User: Which surface does this minibinder cover? It has 82 residues, and its target is a ubiquitin-like domain-containing protein from Glomeromycetes, possibly just one domain of it.

Target: MMKFTVFLCIDEKMKVSLEINSDDTISQVKQKVEKLIQVKTENQELFLGNKQLKDNLKVTDYKIGSDENIRLVRKAEGGIQVFVKDTVPTSTKSSTAIIINPSSTVHDLKKKYNERTAFPIEHQRLIFKGKQLEDDRKLSEYKIKHESCIHLVARLPGGF

Starting binder: SPVPELVRVIDENGEVVDVTVYAELTPYRLDYSFTDKGEEIRATMKRDKKTGEITATHTKNLLDSPVLPQILRTLMRFFANQ

Structure prediction before any mutation:
Amino acid sequence: MMKFTVFLCIDEKMKVSLEINSDDTISQVKQKVEKLIQVKTENQELFLGNKQLKDNLKVTDYKIGSDENIRLVRKAEGGIQVFVKDTVPTSTKSSTAIIINPSSTVHDLKKKYNERTAFPIEHQRLIFKGKQLEDDRKLSEYKIKHESCIHLVARLPGGF
Amino acid sequence: SPVPELVRVIDENGEVVDVTVYAELTPYRLDYSFTDKGEEIRATMKRDKKTGEITATHTKNLLDSPVLPQILRTLMRFFANQ
Repeated sequence: MMKFTVFLCIDEKMKVSLEINSDDTISQVKQKVEKLIQVKTENQELFLGNKQLKDNLKVTDYKIGSDENIRLVRKAEGGIQVFVKDTVPTSTKSSTAIIINPSSTVHDLKKKYNERTAFPIEHQRLIFKGKQLEDDRKLSEYKIKHESCIHLVARLPGGF
Repeated sequence: SPVPELVRVIDENGEVVDVTVYAELTPYRLDYSFTDKGEEIRATMKRDKKTGEITATHTKNLLDSPVLPQILRTLMRFFANQ
């Protein structure tokens, strides 16, 4: 049994080191990921490049080496993962991963974003494919899918 | 020189406690350390100057500490918003 470090890519712009054993099953790796980022193992898909890692196989079965990137894709608990990108003009742009059901409303998405970031709901303008998203509409009405990128435009004090 | 900051976490008993985290921040790097169960844990987050990708590394396995993942997530969010 050998311990070595890989990088868990938790979203487009962030990765974190994870120590794994060569004898670990992929299921055991998912248990480590669950403790790291609080995503249940049944809601994880792990990838090495384009290859999905299967729960019953071992790290050694995939020839995973030190410092390799393992990409995490989250299964929604009855929903999808979307990214909300903050587009504040003069700062480093940030992306927030939100798990949400496509049958949920845009308002529900704004609530989840507020829960993660404390950004006031009334100041959130969400744009997807050039359209401003209306609060009462379902995400599915805009064809928002797993891994869709939704842009946040901050409302300035004084409106529009 | 590292600056002490308090990070609020939930311990193994379900209680809200403050952990003192010593942090040193630059635009492209956040170094931090804290003590968990008498053991010093050190970690670094780096922002790639060209891509903006944040890579977090740490010196300890996260599996035995309910506190470390919470501190990691708090500081990753903080650094990502810098």

Reply: It covers a strand edge and the end of a neighboring helix. Binder strand 5 pairs with that edge, I54 and A56 making backbone hydrogen bonds along target K13, K15 and S17. Binder helices 1 and 2 lie against target side chains including M14, V16, K35 and L36. All structures and binding changes here are computed predictions, with no measurement to confirm them. Each candidate is compared with the reference, the best design so far.

User: What about A to W at position 56, P to Y at 69 and R to H at 73?

Reply: Together they are expected to hurt badly. Binder A56 sits against target V16 within the strand pairing, P69 touches target L36, and R73 grazes target I37 and Q38. The candidate has no reliable bound structure. Tryptophan may crowd the paired strands, but its effect is not isolated.

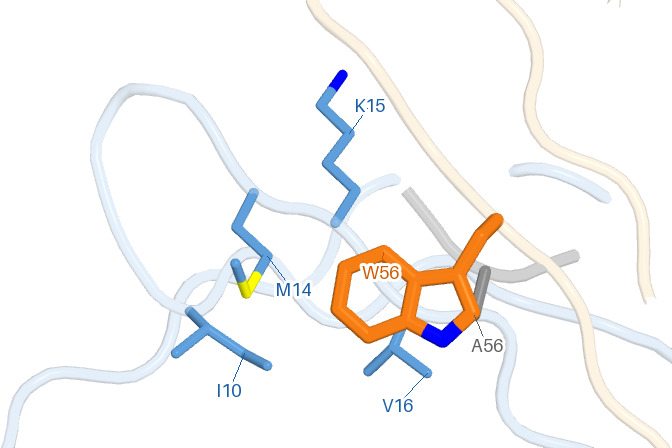
A to W at position 56, with the old side chain gray, the new one orange, and target I10, M14, K15 and V16 blue. The close-ups each come from a single predicted structure, whose polar contacts are dashed; the description keeps to bonds found in a majority of the models.

User: And K to P at position 60?

Reply: Predicted binding is essentially unchanged, so the reference stays. Neither residue keeps a steady hold on the target from this spot in helix 1. Elsewhere, binder D64 gains a salt bridge to target K35 and binder M76 meets target V16, without evident benefit.

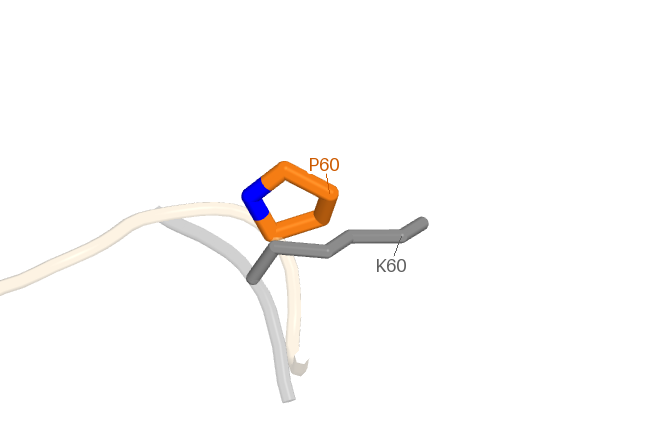
K to P at position 60, with no target residue near enough to draw.

User: How about T to Q at position 55, A to M at 56 and N to R at 61?

Reply: This set is expected to hurt greatly. In the reference, T55 rests on target F7 and K15, and N61 only brushes target E19. The new contacts are too uncertain to describe. Methionine may be too long beside target V16, though the other mutations could contribute.

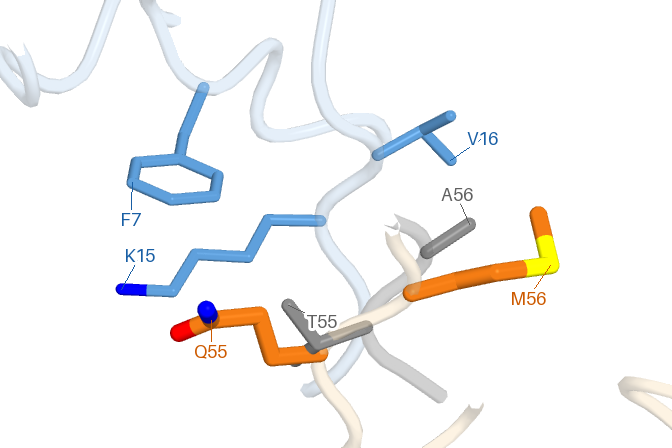
A to M at position 56 and T to Q at 55, with target F7, K15 and V16.

User: What does P to R at position 69 do alone?

Reply: It is expected to hurt. Proline in helix 2 lies against target L36, whereas with arginine the binder cannot be placed reliably. In this setting, a long charged side chain may be a poor substitute for a compact nonpolar ring.

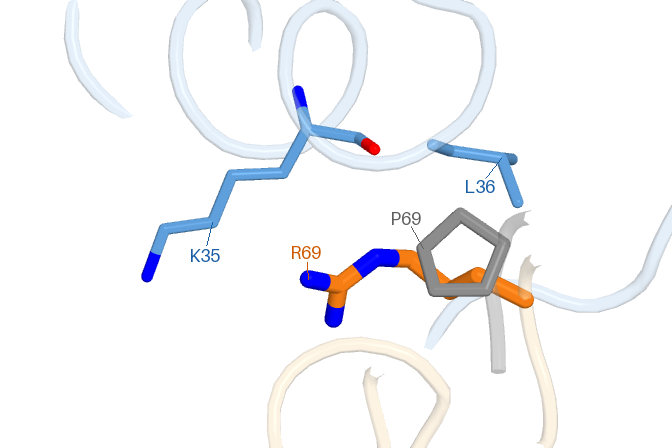
P to R at position 69, beside target K35 and L36.

User: What about A to L at position 56, T to S at 57 and L to R at 63?

Reply: These are expected to hurt severely. In the reference, A56 touches target V16, T57 meets target F7 and S17, and L63 lies against target K32 and K35. No dependable complex emerges for the candidate. Bulk at 56 is again a suspect, without being isolated.

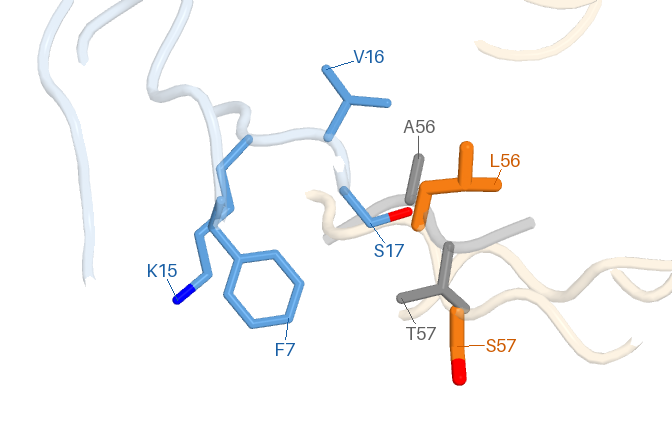
A to L at position 56 and T to S at 57, overlaid on the earlier pose, with target F7, K15, V16 and S17.

User: And L to A at position 72?

Reply: That is expected to help, and the candidate becomes the reference. Alanine, in helix 2, gives up leucine's contacts with target V16 and L36, and binder T57 loses touch with target S17. In exchange, binder R73 hydrogen-bonds to the backbone of target K35 and L36, and binder N61 meets target E19. In this sequence, the smaller side chain may let the helices settle differently.

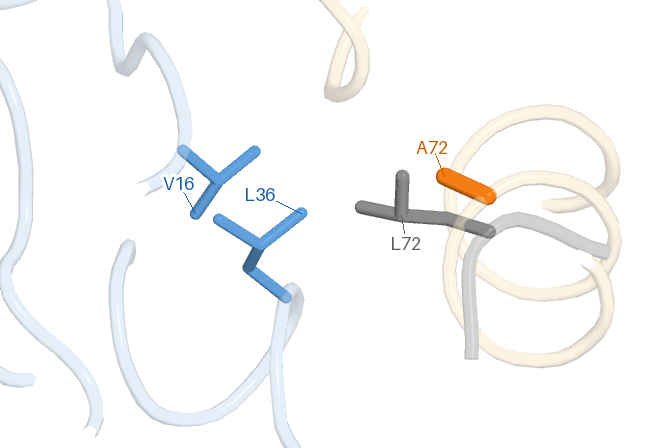
L to A at position 72, beside target V16 and L36.

User: How about L to Q at position 63 with T to K at 74?

Reply: The pair is expected to hurt. Binder L63 in helix 1 leans on target K32 and K35, while T74 in helix 2 has no lasting contact. The candidate's placement is uncertain, so the contacts do not reveal which mutation matters.

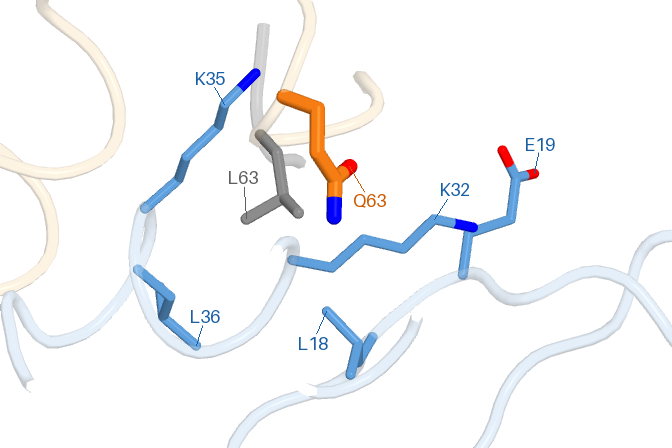
L to Q at position 63, with target L18, E19, K32, K35 and L36.

User: What about T to Q at position 57 and N to R at 61?

Reply: They are expected to hurt greatly. Binder T57 touches target F7, and N61 now hydrogen-bonds to target E19. No trustworthy arrangement emerges for the replacements. Arginine could in principle pair with glutamate, but the longer side chains may not fit.

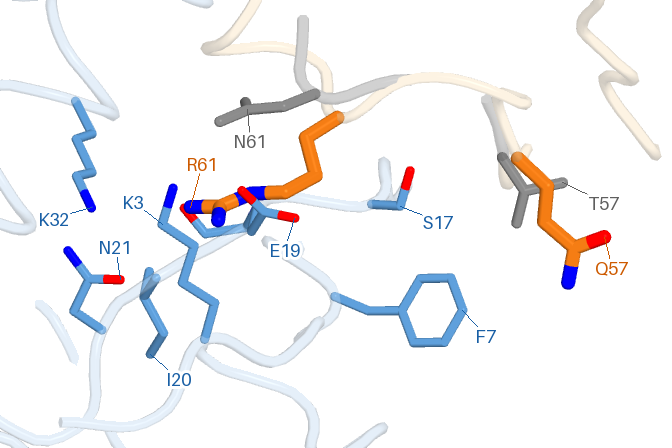
T to Q at position 57 and N to R at 61, overlaid on the earlier pose, near target F7, S17 and E19.

User: How does K to P at position 60 fare on this reference?

Reply: Here it is expected to hurt badly. K60 has no steady contact to lose, yet the binder's placement becomes unreliable. Contacts do not explain this; tolerance for proline's rigid backbone may depend on the surrounding sequence.

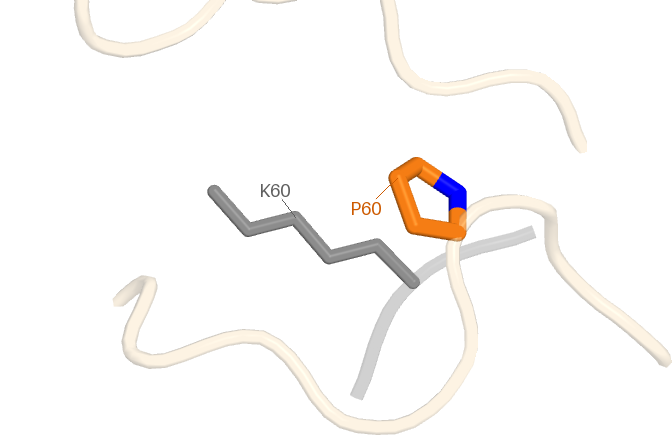
K to P at position 60, overlaid on the earlier pose, with no target residue near enough to draw.

User: And E to N at position 53, A to S at 56 and R to F at 73?

Reply: This combination is expected to hurt severely. Binder E53 touches target K15, A56 touches target V16, and R73 hydrogen-bonds to target Q38 and the K35 and L36 backbone. The new geometry is unresolved, but phenylalanine cannot donate those bonds, which is one plausible cost.

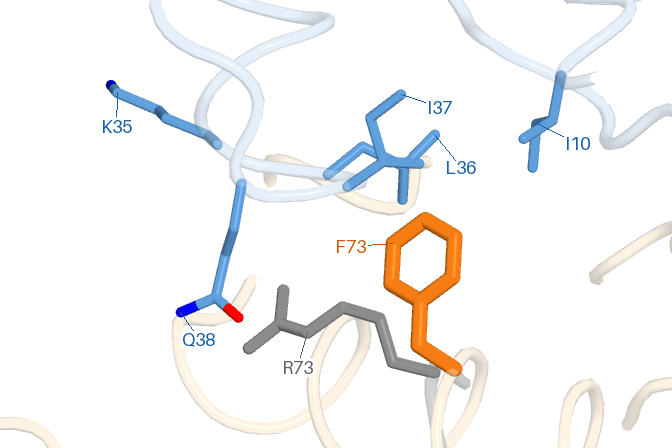
R to F at position 73, overlaid on the earlier pose, near target K35, L36, I37 and Q38.

User: What about P to R at position 69 with R to V at 73?

Reply: It is expected to hurt greatly. The candidate replaces the proline on target L36 and the arginine bonded to the target helix's end, and yields no credible complex. Valine's short, nonpolar side chain may be part of the problem.

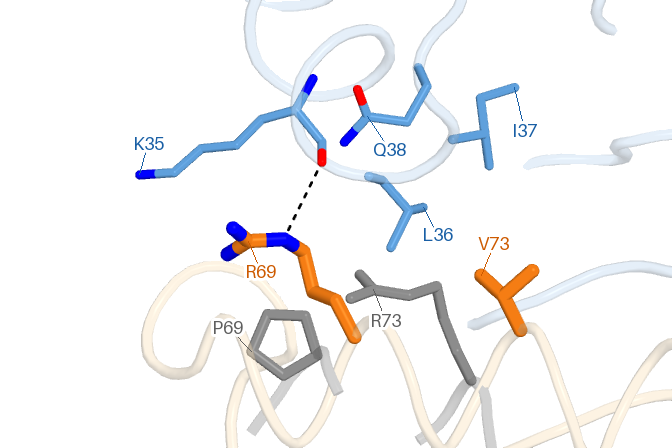
R to V at position 73 and P to R at 69, with target K35, L36, I37 and Q38.

User: And E to Y at position 53 with P to F at 69?

Reply: These are expected to hurt badly. Aromatic rings replace the residues touching target K15 and L36, and their own contacts cannot be assigned. Lost charge attraction or added bulk could be responsible.

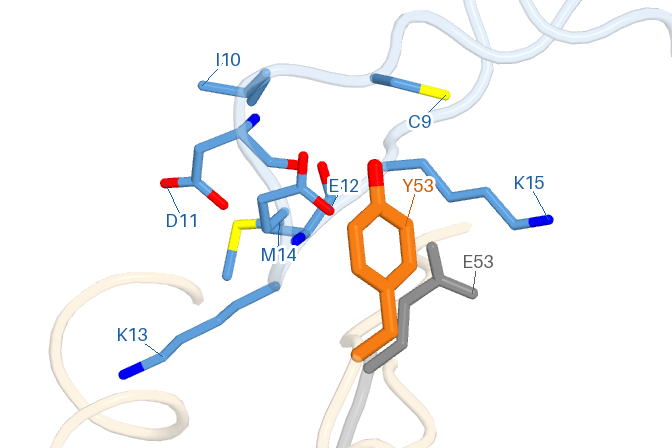
E to Y at position 53, overlaid on the earlier pose, near target E12, K13, M14 and K15.

User: How about L to Q at position 63, L to G at 68 and A to L at 72?

Reply: Together they are expected to help greatly, giving a new reference. The binder shifts. Q63 trades leucine's packing against target K32 and K35 for a hydrogen bond to the target E19 backbone, while its own backbone bonds to K35. Restored L72 touches target L36, and position 68 has no steady contact before or after. Binder H58 gains hydrogen bonds to target S17, K60 takes over from N61 at target E19, and L62 draws away from target L36. Since Q63 and L72 each also occur in less favored designs, the combination probably matters.

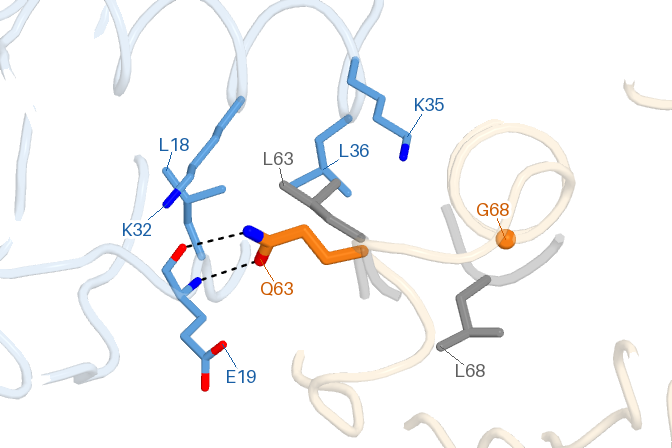
L to Q at position 63 and L to G at 68, with target L18, E19, K32, K35 and L36.

User: What about E to H at position 53, L to F at 62 and R to W at 73?

Reply: That is expected to hurt severely. H53 still touches target K13 and F62 reaches target L36, but the binder moves and Q63 loses its bond to target K35. W73 bonds to the target I37 backbone instead of that of K35 and L36, possibly a poor exchange.

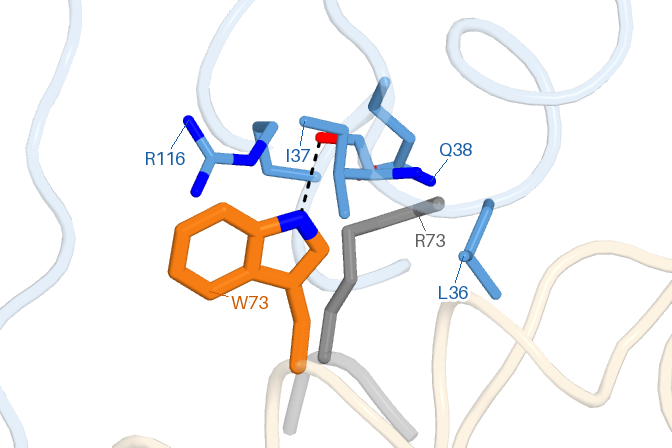
R to W at position 73, with the old binder overlaid on the new pose, near target L36, I37, Q38 and R116.

User: And H to P at position 58?

Reply: On its own, it is expected to hurt greatly. H58 hydrogen-bonds to target S17 through both backbone and side chain. Proline, which has no hydrogen bond donor, instead rests on target V16 and L36. The binder shifts, losing contacts with target F7 and E19, and new salt bridges to target K15 and K35 apparently cannot compensate.

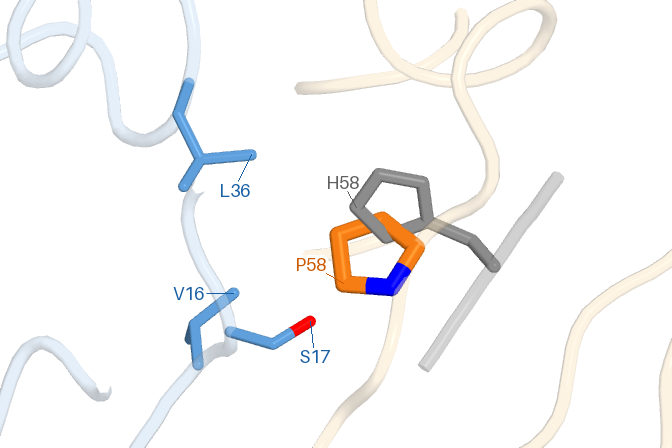
H to P at position 58, with the old binder overlaid on the new pose, near target V16, S17 and L36.

User: What about K to P at position 60 with P to R at 69?

Reply: The pair is expected to help, and both are kept. R69 preserves proline's contacts with target K35 and L36 and adds a hydrogen bond to the K35 backbone, while Q63 loses its bond to that residue. P60 still touches target E19 and removes a positive charge near target K3. Neither mutation is favored alone on earlier references, so the shifted arrangement may be what accommodates them.

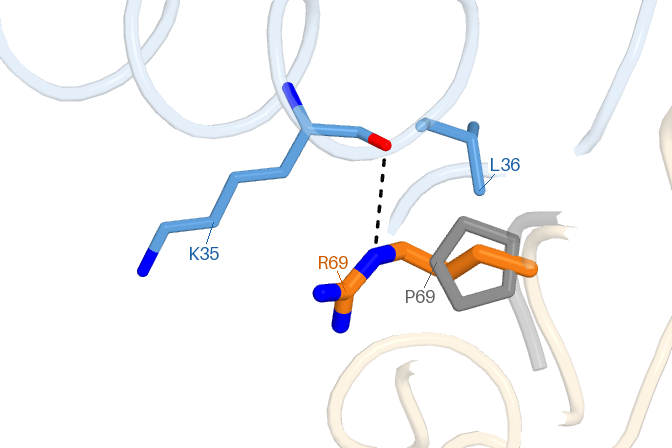
P to R at position 69, beside target K35 and L36.

User: Which design is best overall, and what does this target want?

Reply: The current reference is predicted to bind far better than the start, with a confidently modelled interface. It carries K to P at position 60, L to Q at 63, L to G at 68 and P to R at 69.

Final binder: SPVPELVRVIDENGEVVDVTVYAELTPYRLDYSFTDKGEEIRATMKRDKKTGEITATHTPNLQDSPVGRQILRTLMRFFANQ

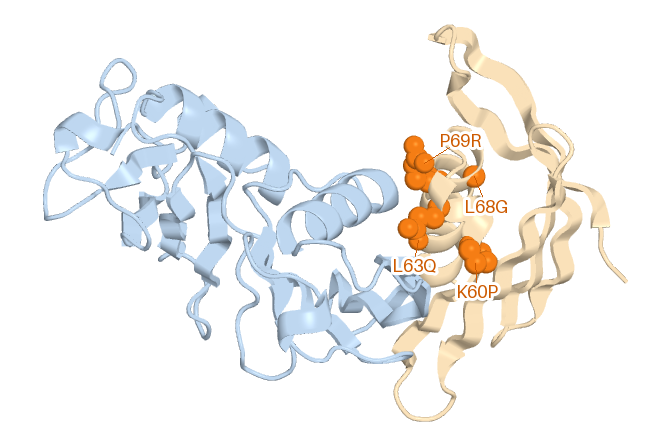
The final complex, with the target pale blue, the binder pale orange and side chains that differ from the start as orange spheres.

The predictions favor an intact strand pairing through binder I54 and A56, with threonines at 55 and 57 against target F7 and H58 hydrogen-bonding to target S17. They favor R73 as a donor to the target helix's backbone, and the best design keeps nonpolar L72 and M76 over target L36, M14 and V16. P60 and Q63 beside target E19, and R69 beside target K35, are favored only in combination, in a design that also has G68 and L72. The predictions argue against proline at 58 and, less directly because other mutations accompany them, against bulk at 56 or replacing R73.